Scientist: The target is a bacterial transferase: MTNWFFQKVLRNHIEVPHPVHYTTLVAGYHNIIFNKNNQAILKSFAVSGGCYIGIADGSTLEIGDDTIWAWNINIQTSNHDFIDRNQYTVKSVKIGKNCWIGGNVTILPGVELGDNVTIGANSVVTKSFPSNVVIAGVPAKVIRELE

The starting minibinder is: RARELIKELEKKYPEFIKFLMETFSRMLQLSEEEILDILENPNSESDEEFNQFIVDDMIAELEGAMEYEYPDDPEFLRLARELIRELEKNQ

Predicted structure:
Amino acid sequence: MTNWFFQKVLRNHIEVPHPVHYTTLVAGYHNIIFNKNNQAILKSFAVSGGCYIGIADGSTLEIGDDTIWAWNINIQTSNHDFIDRNQYTVKSVKIGKNCWIGGNVTILPGVELGDNVTIGANSVVTKSFPSNVVIAGVPAKVIRELE
Amino acid sequence: RARELIKELEKKYPEFIKFLMETFSRMLQLSEEEILDILENPNSESDEEFNQFIVDDMIAELEGAMEYEYPDDPEFLRLARELIRELEKNQ
């Protein structure tokens, strides 16, 4: 019971005013910008387990309306500097409207995605992509352009 | 075979399958029949990389549902494992 209580509190952050799946960790919720009445986004927070969304101060995660995500996604806005490992780069992430983030996807700091982007399961998104594409792979690349 | 397992899952877990197939169809601009054709025969069509993405996404959705939505449902676990096996075999 004690261990379960600490894990639940740590994972579901007291600051989040809506349901979050108990296995998902959200850090820096006040830096996440989305329509708080959008039901698709709220449902993804509530239902999609195993996610880690960590948004450092000085950055934001923007999520457009009707975007959904599956299980085990990882979105971070901070990363170690490759030249000086004691420094962190902090870069915002933006995800447009009506995107679908597949299971076990990682989105790196600084990525900006347009509208209607589908990300294939198990992908690592290392760069920005325009609207109306399907991307997949490690690193993710366009595999289909949509109309 | 994959089609038959999807139909059985749809009977027993209609909201899960309906959401999943409608999302694939809407996001990929394909009919549900085209999606089912790809899942049954991913190597028989012209765009193998795209078809493989669809198969991989279906497997990932099934694995996620087994872990987070139906972890204590032995019937779902049985059907989902069997479907994953068929999808892997069709690759």

Colleague: All structures and binding changes here are computed rather than measured, reflecting how a model rates each variant's predicted interface.

Scientist: The first candidate swaps R26F and Y68M into the binder. Arg26 hydrogen-bonds to target Asn98, while Tyr68 lies against target His21, Thr23, Gly49, Gly50 and Trp71 and hydrogen-bonds to Asn72. Is this likely to strengthen binding?

Colleague: No, it probably weakens it greatly. The model cannot place the binder reliably. Losing two polar groups and a well-seated ring could explain that, though the swaps can't be separated.

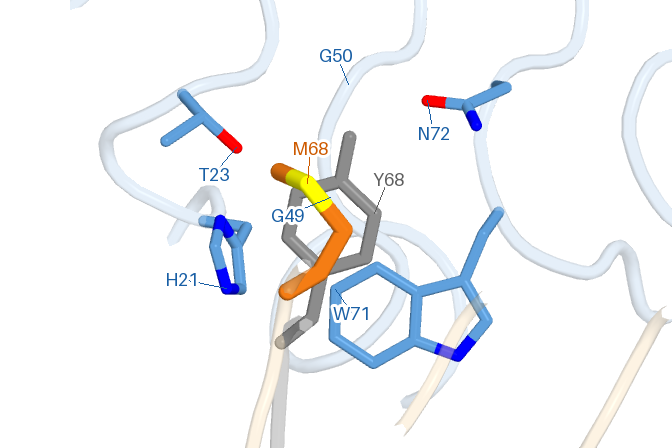
Y68M beside target His21, Trp71 and Asn72, with the old side chain gray, the new one orange and target residues blue. Dashes in these pictures mark polar contacts in a single prediction; the discussion ignores those that don't recur across predictions.

Scientist: Take F53Y with A60D. Phe53 covers target Thr118, Gly120, Val134 and Ile143; Ala60 grazes Trp71 and Ala121. Would predicted binding be weaker or stronger?

Colleague: Much weaker, most likely. Tyr53 keeps only Ile143 and adds Ala136, while Asp60 hydrogen-bonds to the target's Gly103 backbone. The hydroxyl may push the ring off its largely nonpolar patch, or the new charge may be costly.

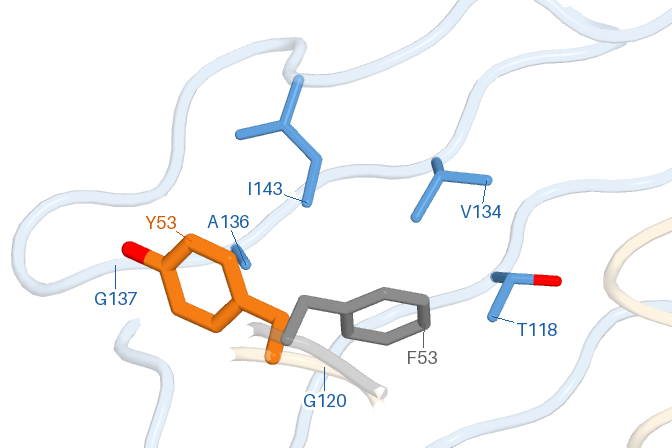
F53Y among target Thr118, Val134, Ala136 and Ile143.

Scientist: In binder helix 2, Phe16 skims target Trp71 and Thr23 touches target Trp100. Is F16L with T23V expected to bind worse?

Colleague: Yes, far worse in the prediction. Leu16 loses touch, while Val23 keeps Trp100 and adds target Ile68. Those small contact changes don't explain the drop.

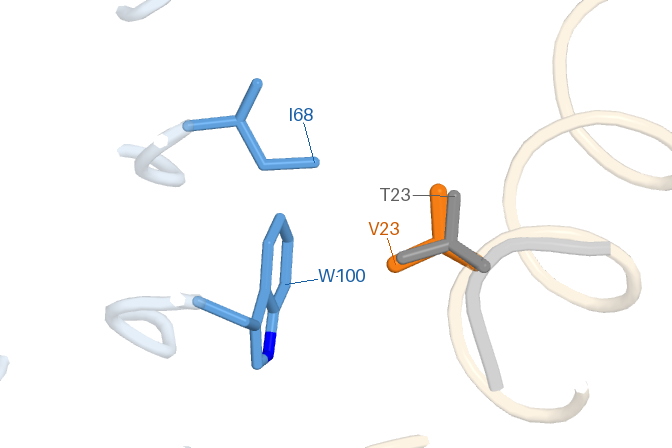
T23V beside target Ile68 and Trp100.

Scientist: Are E61Q and Y68F likely to strengthen binding? Binder Glu61 rests on target Trp71, and Tyr68 makes that bond to Asn72.

Colleague: No, they probably weaken it sharply. Gln61 and Phe68 keep the same neighbours, but the Asn72 hydrogen bond disappears. The tyrosine hydroxyl may matter, as may the charge at 61.

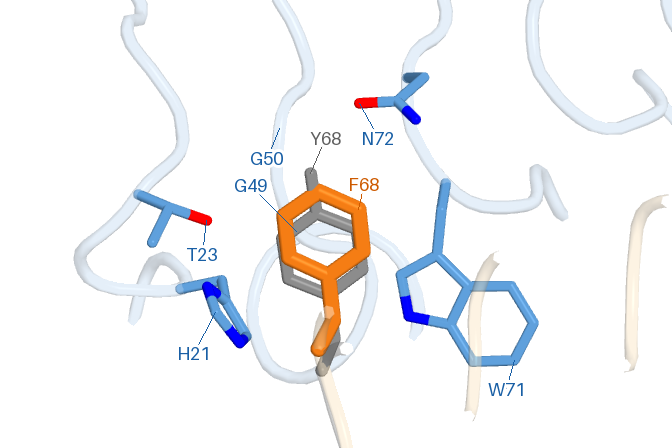
Y68F among target His21, Thr23, Trp71 and Asn72.

Scientist: Q29L replaces a loop glutamine that touches target Leu146 and bonds to Glu147's backbone, and E61L changes the glutamate on Trp71. Weaker or stronger in the model?

Colleague: Far weaker, most likely. Leu61 meets both Trp71 and Trp100, but Leu29 has no lasting contact, and binder Phe24 leaves Trp100. Extra hydrophobic contact apparently cannot replace the polar groups.

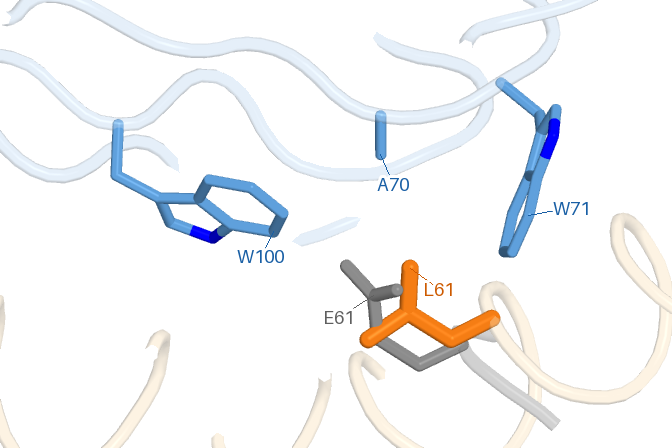
E61L near target Ala70, Trp71 and Trp100.

Scientist: Consider E40D and D57T. Glu40 is off the interface; Asp57, in helix 4, touches target Gly120 and hydrogen-bonds to Ala121's backbone. Is this expected to bind worse?

Colleague: No, it is predicted to bind better and becomes the working design. Thr57 keeps the bond and trades Gly120 for Trp100, while Asp40 remains out of contact. Threonine plausibly suits this spot by offering both a hydroxyl and a methyl group.

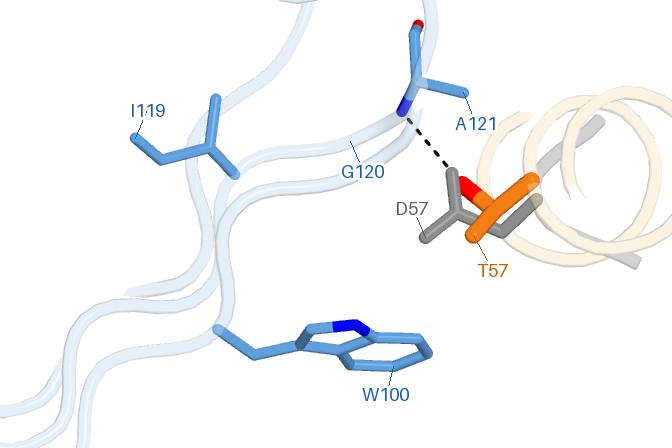
D57T beside target Trp100, Gly120 and Ala121.

Scientist: Are N41A and E45F, at loop positions with no regular target contact, likely to strengthen binding?

Colleague: No, probably neutral, so the working design stands. Neither new residue engages the target, leaving the aromatic ring without a partner there.

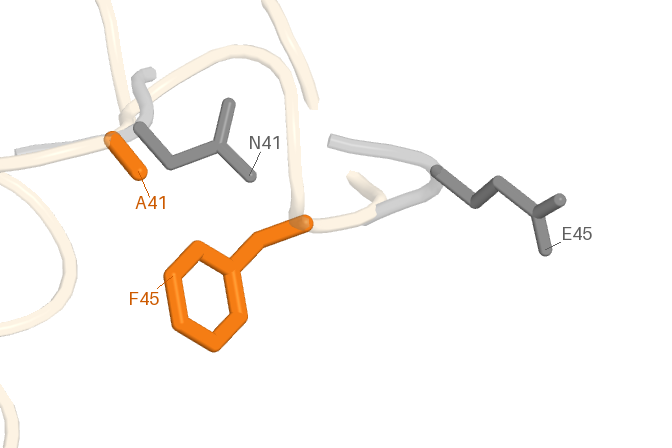
N41A and E45F, with no target residue close enough to draw.

Scientist: What about D56T and R85E? Asp56 brushes target Ala121 and Asn122, and Arg85 sits off the interface in helix 5. Is the prediction weaker or stronger?

Colleague: Probably neither, and they aren't kept. Thr56 remains marginal and Glu85 makes no contact, which may be why even a charge reversal is tolerated.

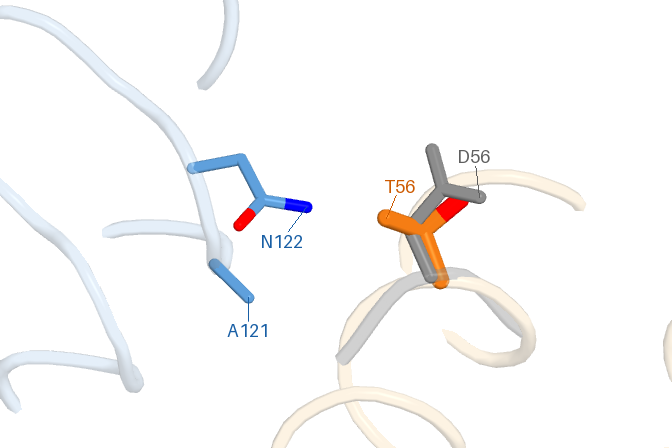
D56T near target Ala121 and Asn122.

Scientist: D47F replaces a salt bridge partner of target Arg144, and G64L a glycine just reaching Trp71. Is this predicted to bind worse?

Colleague: Yes, much worse by prediction, with no trustworthy bound arrangement. Phenylalanine cannot make that salt bridge, and leucine may crowd the tryptophan.

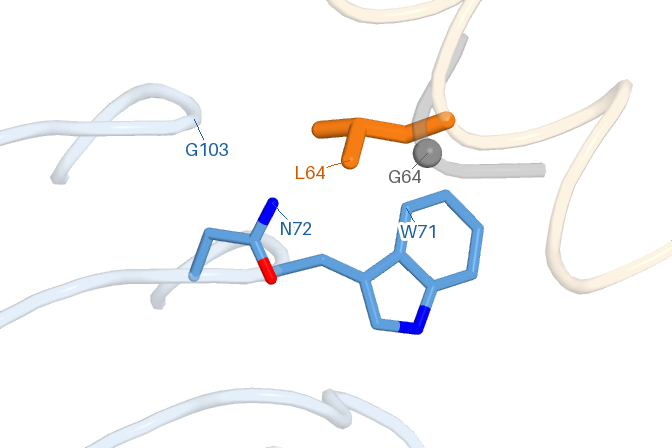
G64L near target Trp71, Asn72 and Gly103.

Scientist: D56S alters the marginal aspartate, and T57D reverts the threonine touching target Trp100 and Ala121. Are these swaps predicted to strengthen binding?

Colleague: No, they probably weaken it. Ser56 only grazes Ala121, and Asp57 keeps the backbone bond but abandons Trp100 for Gly120. That supports the value of threonine, although serine could contribute.

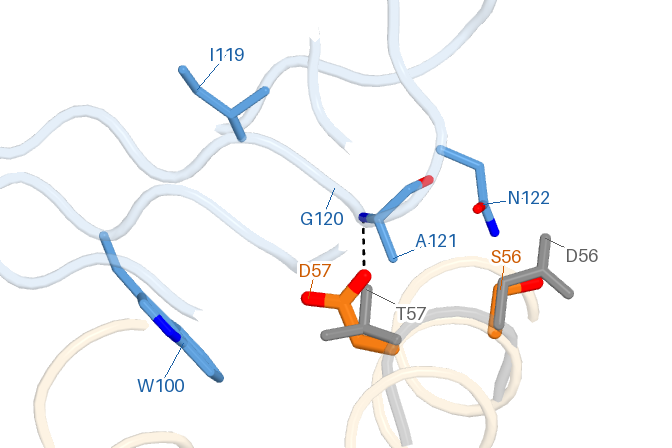
T57D and D56S near target Trp100, Gly120, Ala121 and Asn122.

Scientist: E61R and E69R change two glutamates, the first against target Trp71 and the second at its edge. Would modelled binding be weaker or stronger?

Colleague: Weaker, most likely. Both arginines keep similar contacts, but binder Thr57 loses its close fit against Ala121. Arginine at 61 may unsettle the helix's position.

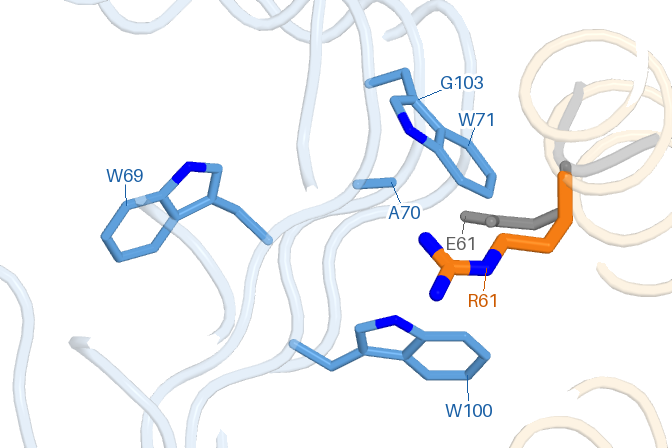
E61R near target Trp71, Trp100 and Gly103.

Scientist: Q29R changes the glutamine at target Leu146 and Glu147, and E69K the glutamate skimming Trp71. Is this expected to bind worse?

Colleague: No, better in the model, so this becomes the working design. Arg29 keeps Leu146 and forms a salt bridge with Glu147. Lys69 lies along Trp71, and binder Glu61's backbone now hydrogen-bonds to that tryptophan. Charge pairing is an attractive explanation, but either swap could help.

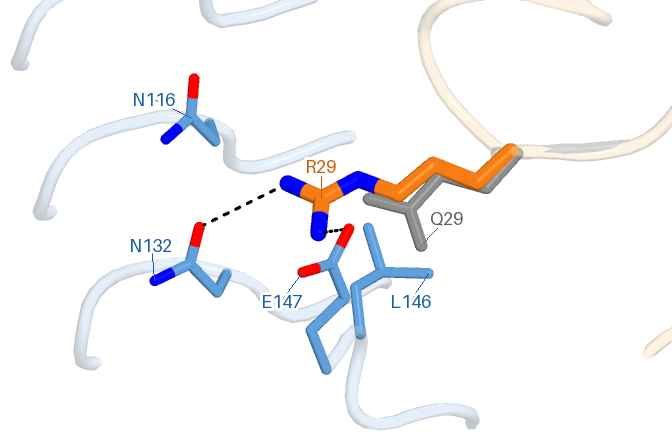
Q29R beside target Leu146 and Glu147.

Scientist: Are M27F and D56T likely to strengthen binding? Met27 touches target Asn98, Cys99, Trp100 and Asn116, while Asp56 remains peripheral.

Colleague: No, probably neutral, so neither stays. Thr56 changes little, and Phe27 exchanges Asn116 for Ile68. Binder Phe16, Phe19 and Leu20 lose contacts, perhaps offsetting whatever the ring adds.

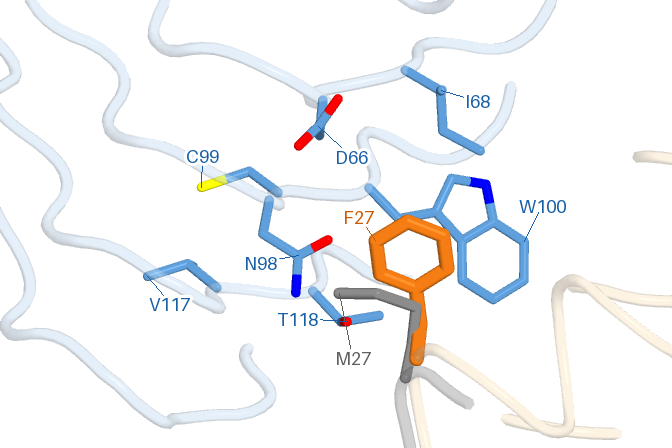
M27F among target Ile68, Asn98, Cys99 and Trp100.

Scientist: For A65V with K69Q, the alanine now only grazes target Trp71, while the lysine leans on it. Weaker or stronger by prediction?

Colleague: Weaker, most likely. Val65 meets the ring and Gln69 recedes. Binder Glu61 loses its backbone bond to Trp71 and gains a bond to Gly103, suggesting a less favorable seating of the helix.

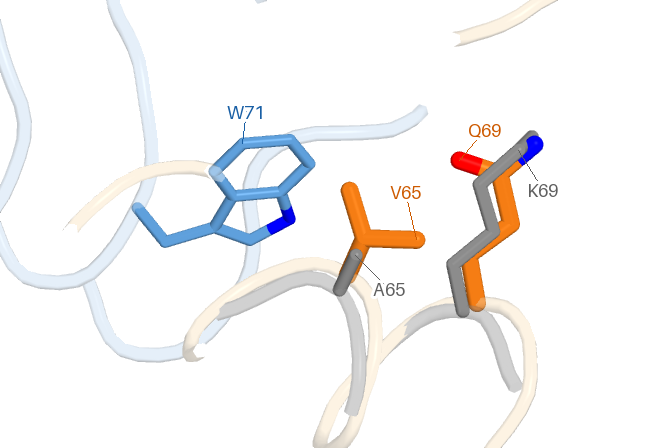
A65V and K69Q beside target Trp71.

Scientist: E61H replaces the glutamate hydrogen-bonded to target Trp71, and G64D the glycine beside that ring. Will this bind worse in the model?

Colleague: Yes, the predicted loss is large. Asp64 touches Trp71 and bonds to Asn72, but His61 gives up the Trp71 bonds and touches Ala70. Binder Tyr68 also loses target His21 and Thr23, so the new side chains may displace established contacts.

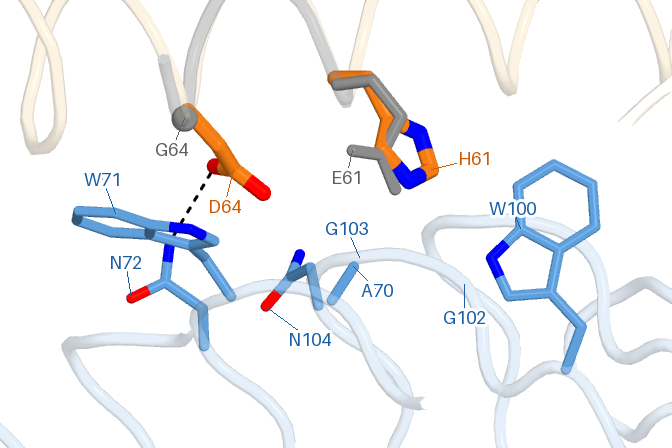
E61H and G64D near target Ala70, Trp71 and Asn72.

Scientist: Are E67T and K69R likely to strengthen binding? Glu67 brushes target Asn72, and Lys69 rests on Trp71.

Colleague: No, probably neutral, and the working design stays. Both new residues lose touch while binder Ala65 settles against Trp71, suggesting that the lysine's contact is replaceable.

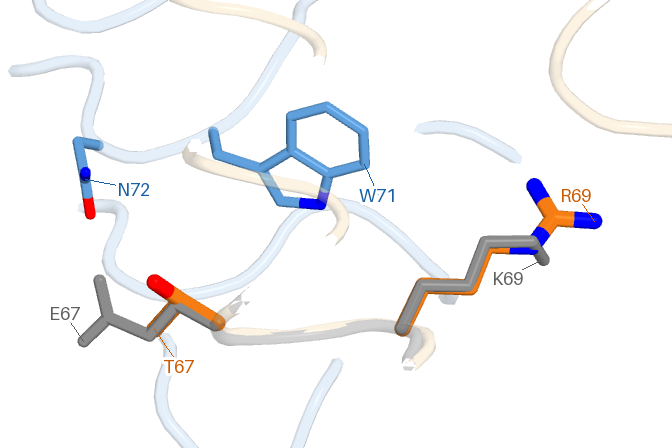
K69R and E67T near target Trp71 and Asn72.

Scientist: F19V shrinks the residue against target Ile68, and D56L changes the aspartate skimming Ala121 and Asn122. Is computed binding weaker or stronger?

Colleague: Weaker, most likely. Val19 no longer reaches Ile68, Leu56 stays marginal, and binder Glu61 loses its hydrogen bonds to Trp71. Position 19 may need a larger hydrophobic side chain.

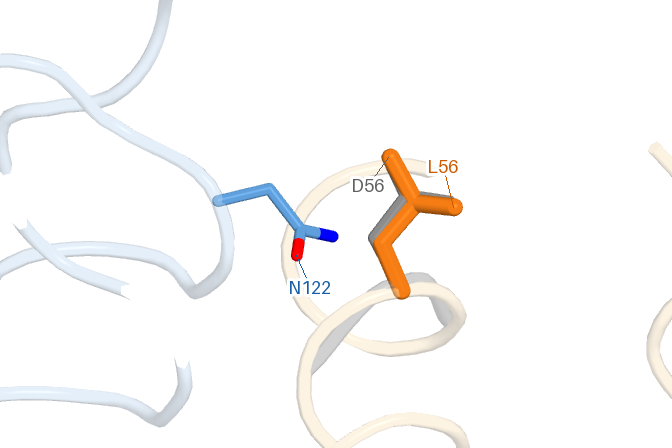
D56L near target Asn122.

Scientist: T57I replaces the threonine at target Trp100 and Ala121, and G64Y the glycine by Trp71. Is this predicted to bind worse?

Colleague: Yes, it is expected to be far worse, and no dependable complex emerges. Isoleucine lacks the hydroxyl for the Ala121 bond, and tyrosine may be too bulky at 64.

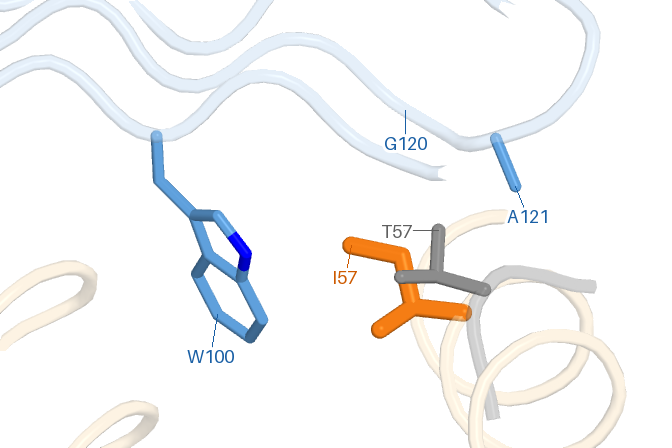
T57I near target Trp100, Gly120 and Ala121.

Scientist: Which design comes out best?

Colleague: The one carrying Q29R, E40D, D57T and E69K, with a confidently modelled interface and better predicted binding than the start: RARELIKELEKKYPEFIKFLMETFSRMLRLSEEEILDILDNPNSESDEEFNQFIVDTMIAELEGAMEYKYPDDPEFLRLARELIRELEKNQ

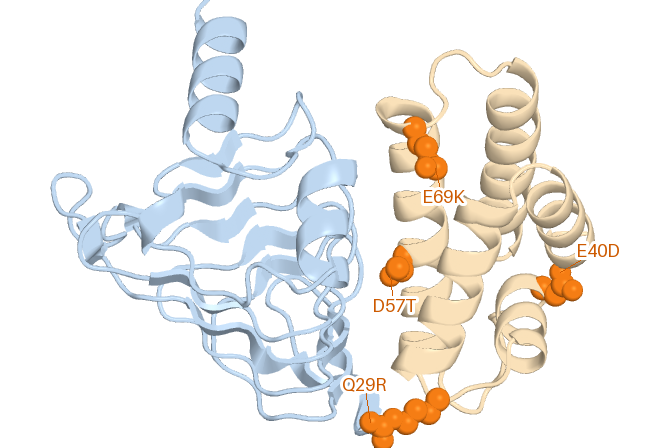
The final complex, with the target pale blue, the binder pale orange and the changed side chains as orange spheres.

Scientist: What does this target want from a binder?

Colleague: The predictions favor hydrophobic contact framed by specific polar bonds, though paired swaps leave individual contributions uncertain. On helix 2, that means Phe19 against target Ile68, and Leu20, Thr23, Phe24 and methionine or phenylalanine at 27 near target Trp100. On helix 4, they favor Phe53 over target Val134 and Ile143, a small polar threonine at 57, and Glu61 and Tyr68 bonding to target Trp71 and Asn72.

Around these, binder Arg26 bonds to target Asn98, while binder Arg29, Asp47 and Glu49 pair with target Glu147, Arg144 and Lys141. Positions 41, 45, 67 and 85 appear tolerant.

The predictions argue against trading those polar partners for hydrophobic residues, or replacing Glu61 or Tyr68. They also favor leaving glycine at 64, since every candidate with a side chain there is predicted to bind far worse.